Designing a nanobody against a DUF2508 domain-containing protein

The target is a DUF2508 domain-containing protein from unclassified Eubacteriales.

Target sequence: MLIGKKIVPSSKENIMIMESVNKARKELDMAYKNFDNVSDTDLVDCYIYEVQSIQKKYEYLLKQAKKLNFI

Starting nanobody, numbered sequentially along the chain: QVQLQESGGGLVQPGGSLRLSCAASGRIFSILAGSWFRQAPGKEREFVATAIGSRDKTFYADSVQGRFTVSRDNAKNTVYLQMNSLKPEDTAVYYCAIILRDSDGVILPYWGQGTQVTVSS

Modelled complex:
């Protein structure tokens, strides 16, 4: 049997999660901008995978924010 | 929220043509890029073609240059791959990847489920 503590997110934790979500959105914007400026066909795959990687991080952070009812 | 539907695959003889479509639906503000990849049995997925940006830049893998044409219809939120002069080595499952701005302004990539293209006599 687990004797647990109820953990309520602090105001600082809430701010940090929202800042991380916003940072990931900015990273998505920058990754697309880099892709939009591509001039070397050999780098197309690289940019697409970069956008996908950041998207996975964004989705994870968004789930964390939703668990805390902030978004 | 956003769904992709690929279509246009099938069986075709060498030298034939097919046109693949990848239609996006849902909460979409704009399509930013459309890309095609393919994967043959036992091989790794490989890049085929992409159309990107407001300048409509296009890039192609060497193996399809001059035979395939990627294009976008932004009014229909659809990306196309016109495949001409098909060869048996083009046989694969073809996947579209669309980078779009959703209605909340977030830039996100989406992948289609794949459509089979078989080139065989």
């Amino acid at each position: 049997m687990l004797i647990g503590k109820k953990i309520v997110p602090s105001s600082k934790e809430n701010i940090m999660i929202m800042e991380s979500v916003n940072k990931a959105r900015k990273e998505l914007d920058m990754a697309y901008k880099n892709f939009d400026n591509v001039s070397d066909t050999d780098l197309v795959d690289c940019y697409i995978y970069e956008v996908q990687s950041i998207q996975k991080k964004y989705e994870y952070l968004l789930k964390q924010a939703k668990k805390l009812n902030f978004i | 929220q956003v769904q992709l539907q690929e279509s246009g695959g099938g069986l075709v003889q060498p030298g034939g043509s097919l046109r693949l479509s990848c239609a996006a639906s849902g909460r979409i503000f704009s399509i930013l890029a459309g890309s095609w990849f393919r994967q043959a049995p036992g091989k790794e997925r490989e890049f085929v073609a992409t159309a990107i940006g407001s300048r409509d830049k296009t890039f192609y893998a060497d193996s399809v240059q001059g035979r395939f044409t990627v294009s976008r219809d932004n009014a229909k939120n659809t990306v196309y791959l016109q495949m001409n002069s098909l060869k048996p080595e083009d046989t694969a499952v073809y996947y579209c990847a669309i980078i779009l701005r959703d209605s909340d302004g977030v830039i996100l990539p989406y992948w289609g489920q794949g459509t089979q293209v078989t080139v065989s006599s």

Every structure and effect described here is a prediction, and none has been measured.

The first candidate carries Ile52→Leu in the binder's CDR2 loop, and computed binding is essentially unchanged. Both side chains lie against the target's Tyr32, Phe35 and Asp36, suggesting that this patch accepts either branching pattern in a hydrocarbon of this size. The starting design remains the reference, the best design so far, from which each candidate is made and against which it is judged.

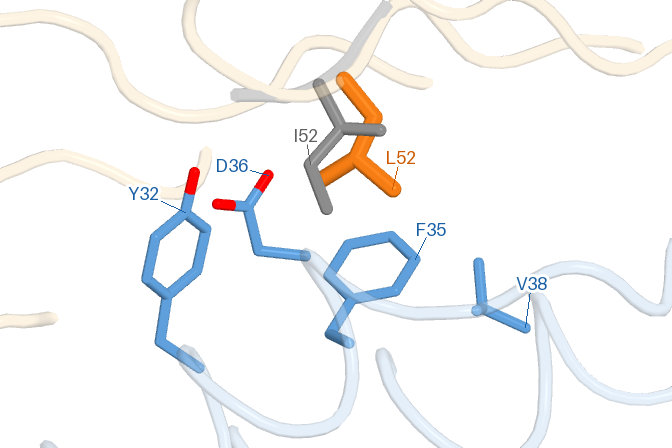
Ile52→Leu near target Tyr32, Phe35 and Asp36, with the old side chain gray, the new one orange and target residues blue. These views use one predicted model apiece and draw its polar contacts as dashes; the discussion ignores those that don't recur across predictions.

Combining Ile52→Tyr with Arg101→Gln in CDR3 gives a large predicted loss. The candidate has no reliable modelled placement, so only the old contacts offer clues. Tyrosine may crowd the patch that isoleucine occupies, while glutamine removes a positive charge that just reaches the target's Asp29. Either could be responsible.

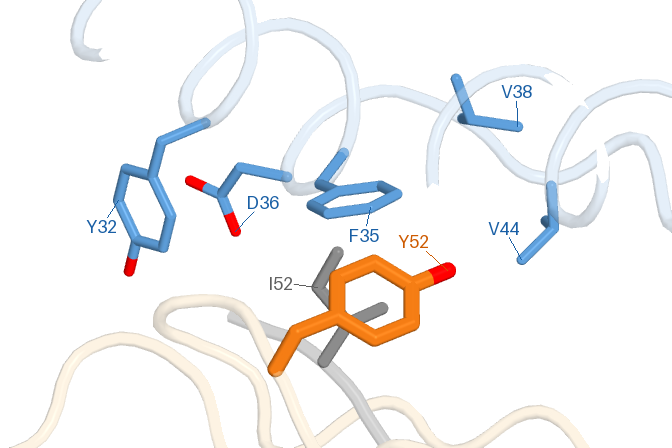
Ile52→Tyr with target Tyr32, Phe35, Asp36, Val38 and Val44.

With Arg101→Phe alone, computed binding goes down, and the geometry of the complex becomes uncertain. Although the arginine only grazes the target's Asp29, opposite charges attract without close packing. A neutral ring plausibly forfeits that attraction.

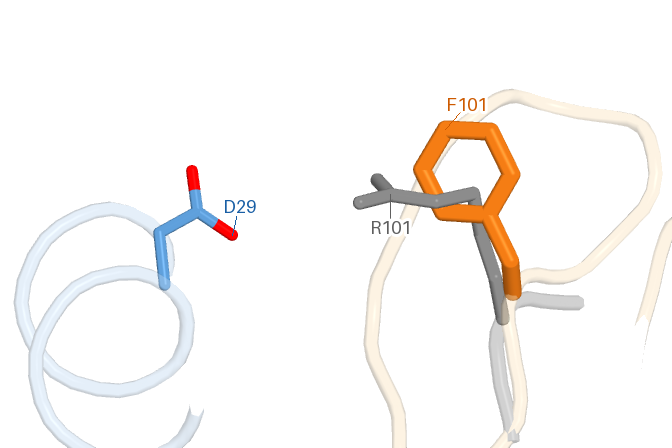
Arg101→Phe beside target Asp29.

Leu32→Phe, in CDR1, brings a large predicted loss. The binder's leucine rests against the target's Tyr32 and shares a backbone hydrogen bond with it. Phenylalanine is also hydrophobic, but its rigid ring may be too bulky here, an idea that cannot be checked without a dependable structure for this candidate.

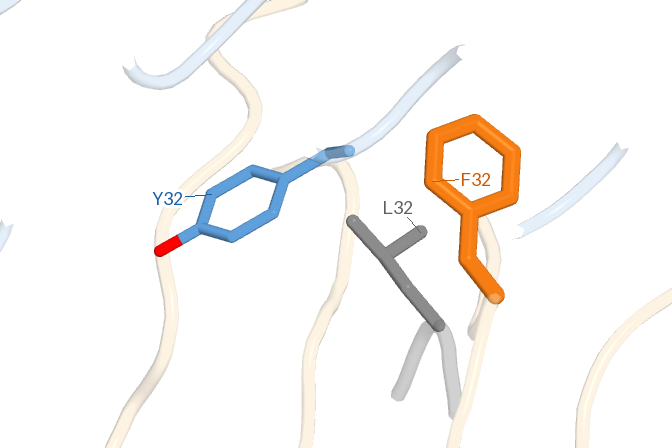
Binder Leu32→Phe beside target Tyr32.

Computed binding also falls with Phe59→Pro in CDR2. The phenylalanine covers the target's loop residues Val38 and Ser39 and the adjoining helical residues Thr41 and Val44. No convincing complex emerges with proline, which has a short reach, lacks a backbone NH and may distort the binder's chain.

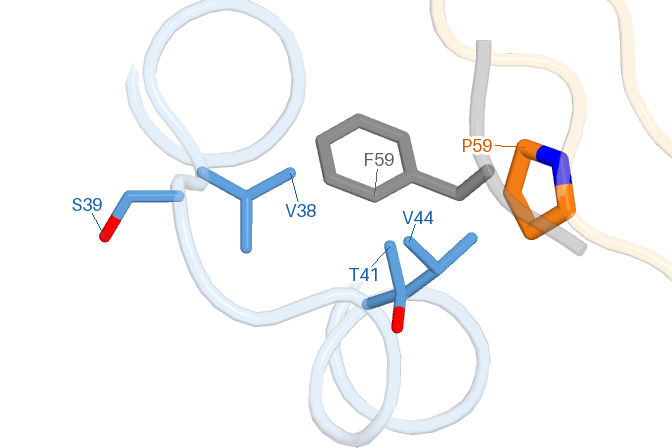
Phe59→Pro with target Val38, Ser39, Thr41 and Val44.

The next candidate pairs Leu32→Glu with Phe59→Asn, and the predicted loss is large. Its position on the target is unresolved. Both mutations replace hydrophobic packing groups with polar ones, one at the target's Tyr32 and the other by its Val38 and Val44. Removing water from these groups could be costly, though their effects cannot be separated.

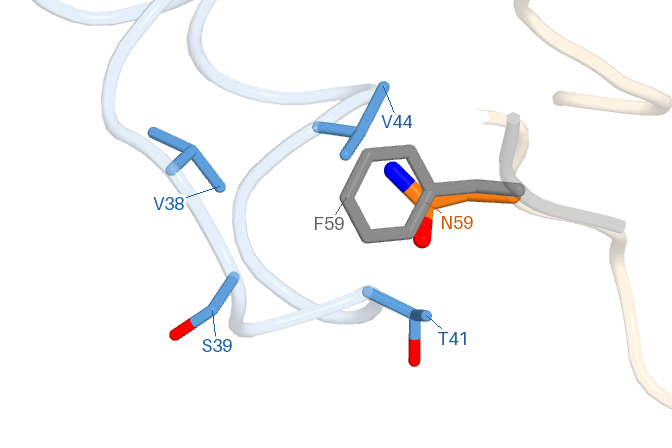
Phe59→Asn with target Val38, Ser39, Thr41 and Val44.

Phe59→Leu yields a predicted gain. Leucine keeps the target's Val38 and Ser39 but gives up Thr41 and Val44. In the binder's framework, Phe47 now reaches target Thr41 and Trp111 reaches target Ile48, while Ile99 in CDR3 loses target Val51. The smaller hydrophobic side chain may let the framework settle closer to the helix. This candidate becomes the reference.

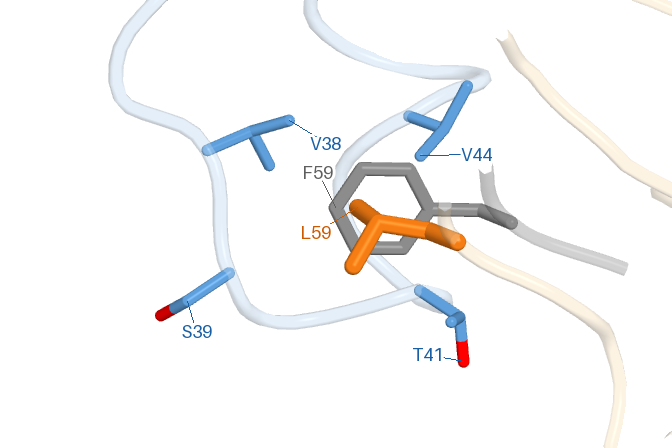
Phe59→Leu with target Val38, Ser39, Thr41 and Val44.

When Ile107→Trp and Pro109→Gln are made together in CDR3, computed binding goes down. Tryptophan retains the target's Tyr32 but loses Asp29. Where proline lies against target Val51, Gln52 and Gln55, glutamine touches Ile48 and Val51 and forms a backbone hydrogen bond with Gln55. The backbone hydrogen bond between binder Leu32 and target Tyr32 disappears, so the larger residues may disturb the neighbouring loop.

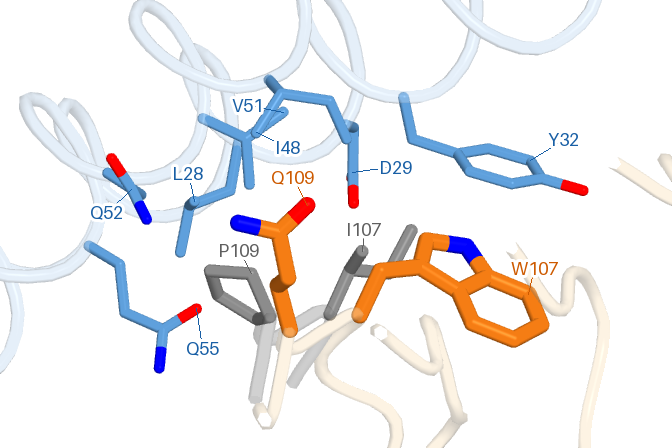
Ile107→Trp and Pro109→Gln with target Asp29, Tyr32, Ile48, Val51, Gln52 and Gln55.

Leu32→Asn together with Lys57→Arg in CDR2 raises computed binding. Neither position changes partners: asparagine keeps the packing and backbone hydrogen bond with target Tyr32, and arginine, like lysine, donates hydrogen bonds to the backbone of target Asp36 and Val38. The new contacts arise in CDR3, where Arg101 forms a salt bridge with target Asp29 and Ile107 meets target Leu28. A subtle reseating of the binder may explain the gain, but neither mutation can claim it alone. Both pass into the reference.

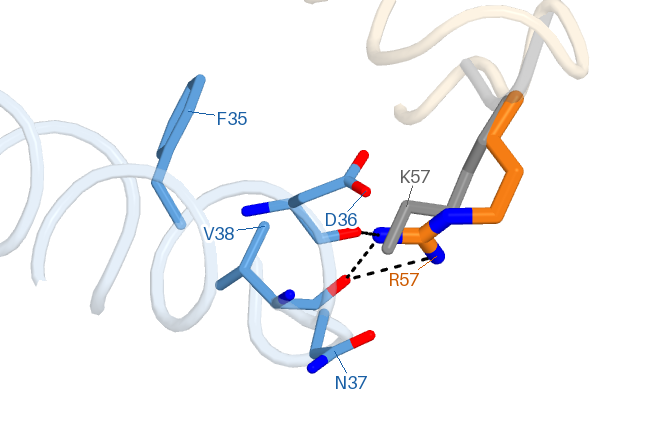
Lys57→Arg with target Phe35, Asp36, Asn37 and Val38.

The CDR2 pair Thr50→Ile and Leu59→Ile leaves computed binding about level. Ile50 packs against the target's Phe35 and Val44, which threonine only brushes, and Ile59 keeps target Val38 and Ser39. Binder Ser54 and Arg57 gain hydrogen bonds, but binder Ala33, Phe37 and Ile99 lose packing against target Phe35, Asp45 and Tyr32, respectively. These changes appear to cancel, and neither mutation is kept.

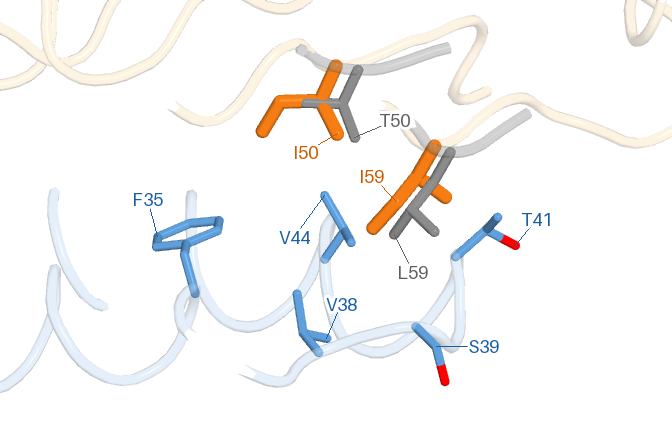
Thr50→Ile and Leu59→Ile with target Phe35, Val38, Ser39 and Val44.

Computed binding drops sharply with Ile52→Val and Arg101→Gly, and no trustworthy arrangement of the complex is found. Valine shortens a side chain that lies on the target's Phe35 and Asp36. Glycine cannot make the salt bridge to target Asp29 and may also loosen CDR3. The result fits the earlier losses on replacing Arg101, although valine may contribute.

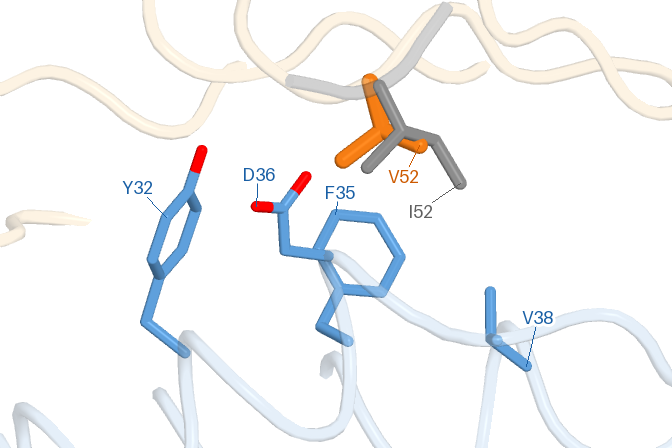
Ile52→Val with target Tyr32, Phe35, Asp36 and Val38.

Ile107→Leu produces a predicted loss. Isoleucine spans the target's Leu28 and Tyr32, whereas leucine holds only Tyr32. Binder Leu108 picks up the Leu28 contact, but binder Ala33, Phe37 and Pro109 each lose some packing. Because the two side chains are isomers, shape probably matters here, with isoleucine's branch near the backbone fitting this helix face better.

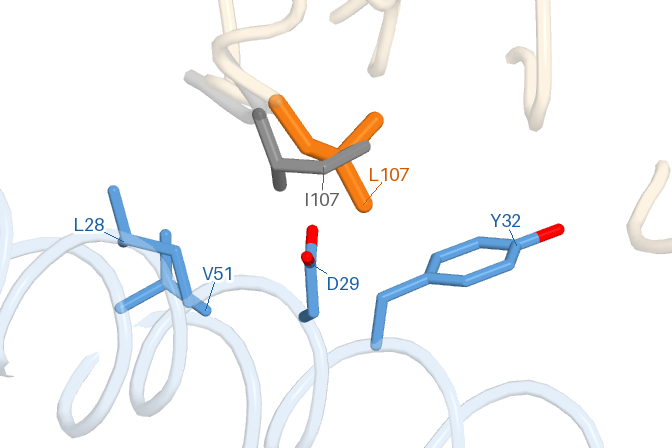
Ile107→Leu with target Leu28, Asp29, Tyr32 and Val51.

Gly53→Ala in CDR2 makes no appreciable difference to computed binding. Glycine skims the target's Tyr32 and Asp36, while alanine finds no lasting partner, and binder Ile107 slips off target Leu28. The added methyl group seems to offer nothing at this edge of the interface, and the reference keeps glycine.

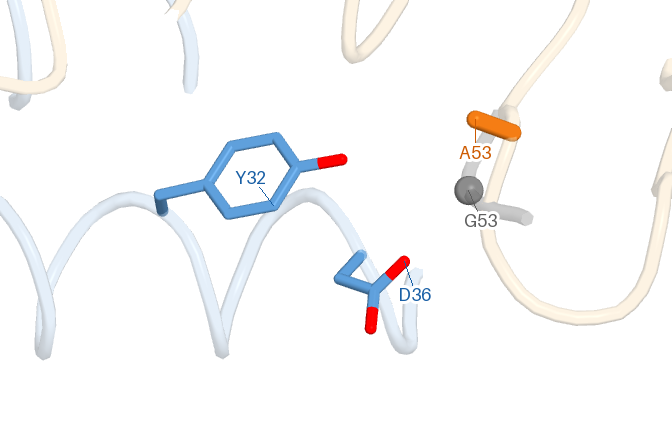
Gly53→Ala with target Tyr32 and Asp36.

Ile99→Tyr and Gly105→Asn, both in CDR3, cause a large predicted loss. Tyrosine keeps the target's Tyr32 and Phe35 and adds Ile48, while asparagine loses glycine's faint contact with target Arg25. Binder Leu108 gains target Leu28, but binder Arg101 loses its salt bridge, Asp104 its backbone hydrogen bond with target Arg25, and Phe37 its contact with target Asp45. Either mutation could shift the loop, and the extra packing apparently does not compensate.

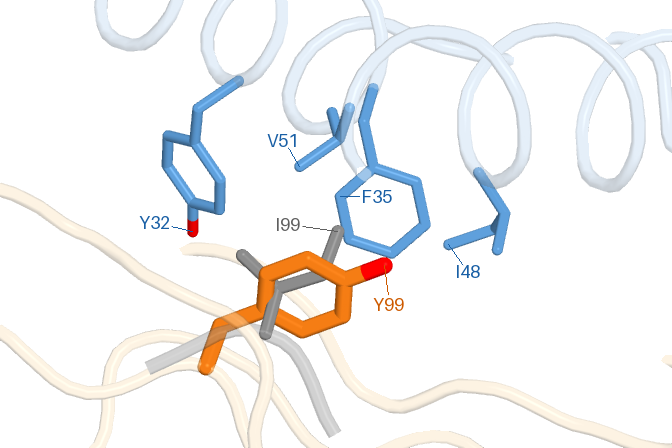
Ile99→Tyr with target Tyr32, Phe35, Ile48 and Val51.

With Asn32→Thr, computed binding goes down. Threonine preserves both the packing and the backbone hydrogen bond with the target's Tyr32, so the contacts do not explain the loss. Asparagine stays in the reference.

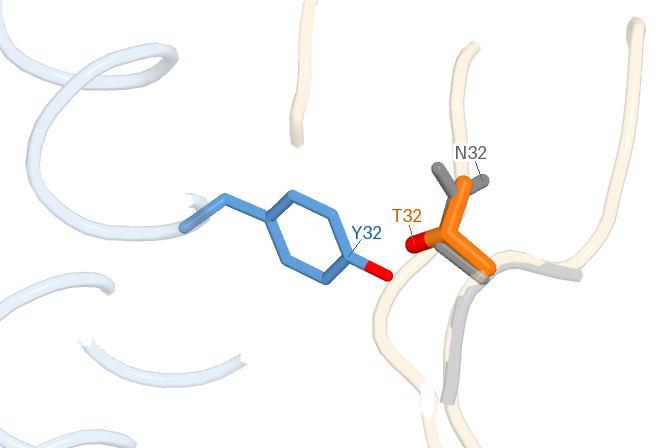
Binder Asn32→Thr beside target Tyr32.

Arg57→Ile combined with Val106→Glu in CDR3 lowers computed binding steeply, leaving the binder without a well-defined placement. An isoleucine side chain cannot donate hydrogen bonds to the backbone of target Asp36 and Val38. Glutamate might attract the target's Arg25, but it replaces a valine that packs against both Arg25 and Tyr58, where a nonpolar surface may matter more than charge. The share of each mutation is unknown.

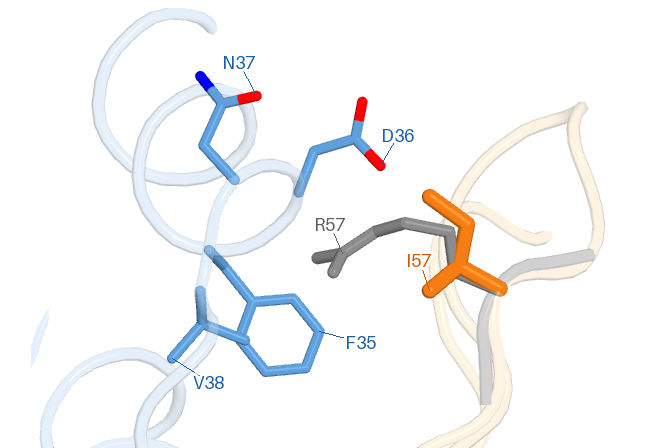
Arg57→Ile, with the candidate laid onto the reference's pose, near target Phe35, Asp36, Asn37 and Val38.

Pro109→Leu gives a predicted gain and enters the reference. Of proline's packing against target Val51, Gln52 and Gln55, leucine keeps only Gln52, but it forms a backbone hydrogen bond with Gln55. Binder Thr50 gains target Phe35, while binder Phe37 loses target Asp45 and binder Asp104 loses its bond with target Arg25. Freeing the backbone from proline's ring may help. However, glutamine here also bonds to Gln55 in a candidate that fares worse, so the bond alone guarantees nothing; leucine's side chain, the absence of Trp107 or the changed reference could account for the difference.

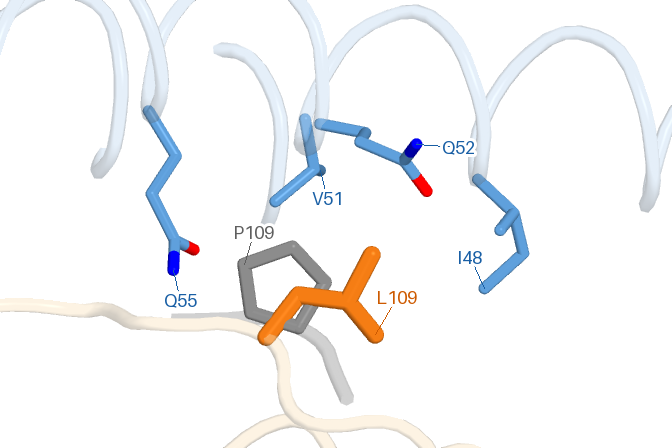
Pro109→Leu with target Ile48, Val51, Gln52 and Gln55.

This candidate is the best overall. It carries Leu32→Asn, Lys57→Arg, Phe59→Leu and Pro109→Leu, has a confidently modelled interface, and shows a large predicted gain over the starting design.

Final sequence: QVQLQESGGGLVQPGGSLRLSCAASGRIFSINAGSWFRQAPGKEREFVATAIGSRDRTLYADSVQGRFTVSRDNAKNTVYLQMNSLKPEDTAVYYCAIILRDSDGVILLYWGQGTQVTVSS

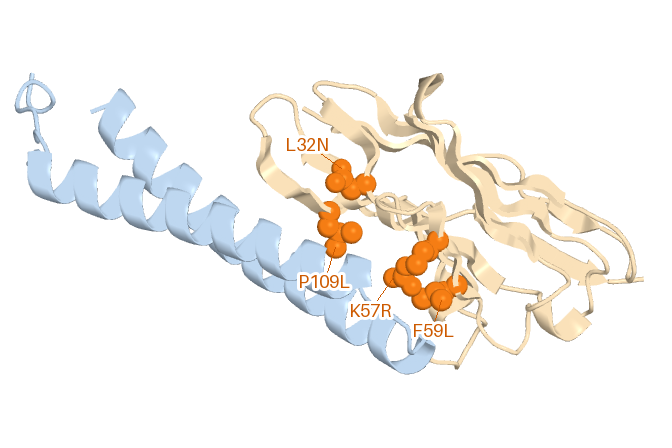
The final complex, with the target pale blue, the binder pale orange and the side chains that differ from the start as orange spheres.

The predictions favor a binder that covers the target's Leu28, Tyr32 and Phe35 with medium-sized aliphatic side chains: isoleucine or leucine at 52, and isoleucine at 99 and 107. They prefer leucine at 59, against target Val38, and at 109, beside target Gln52 and Gln55. The binder's framework aromatics Phe37, Phe47 and Trp111, never varied, cover the target helix from Thr41 to Gln52.

Around this packing, the predictions favor Arg101 opposite target Asp29, together with the pairing of Asn32 on target Tyr32 and Arg57 as a hydrogen-bond donor to the target backbone. They disfavor phenylalanine or threonine at binder position 32, proline at 59, phenylalanine at 101 and leucine at 107. With less certainty, because the evidence comes from paired mutations, they also argue against large aromatics at 52, 99 and 107, glutamate at 32 or 106, and a nonpolar side chain at 57.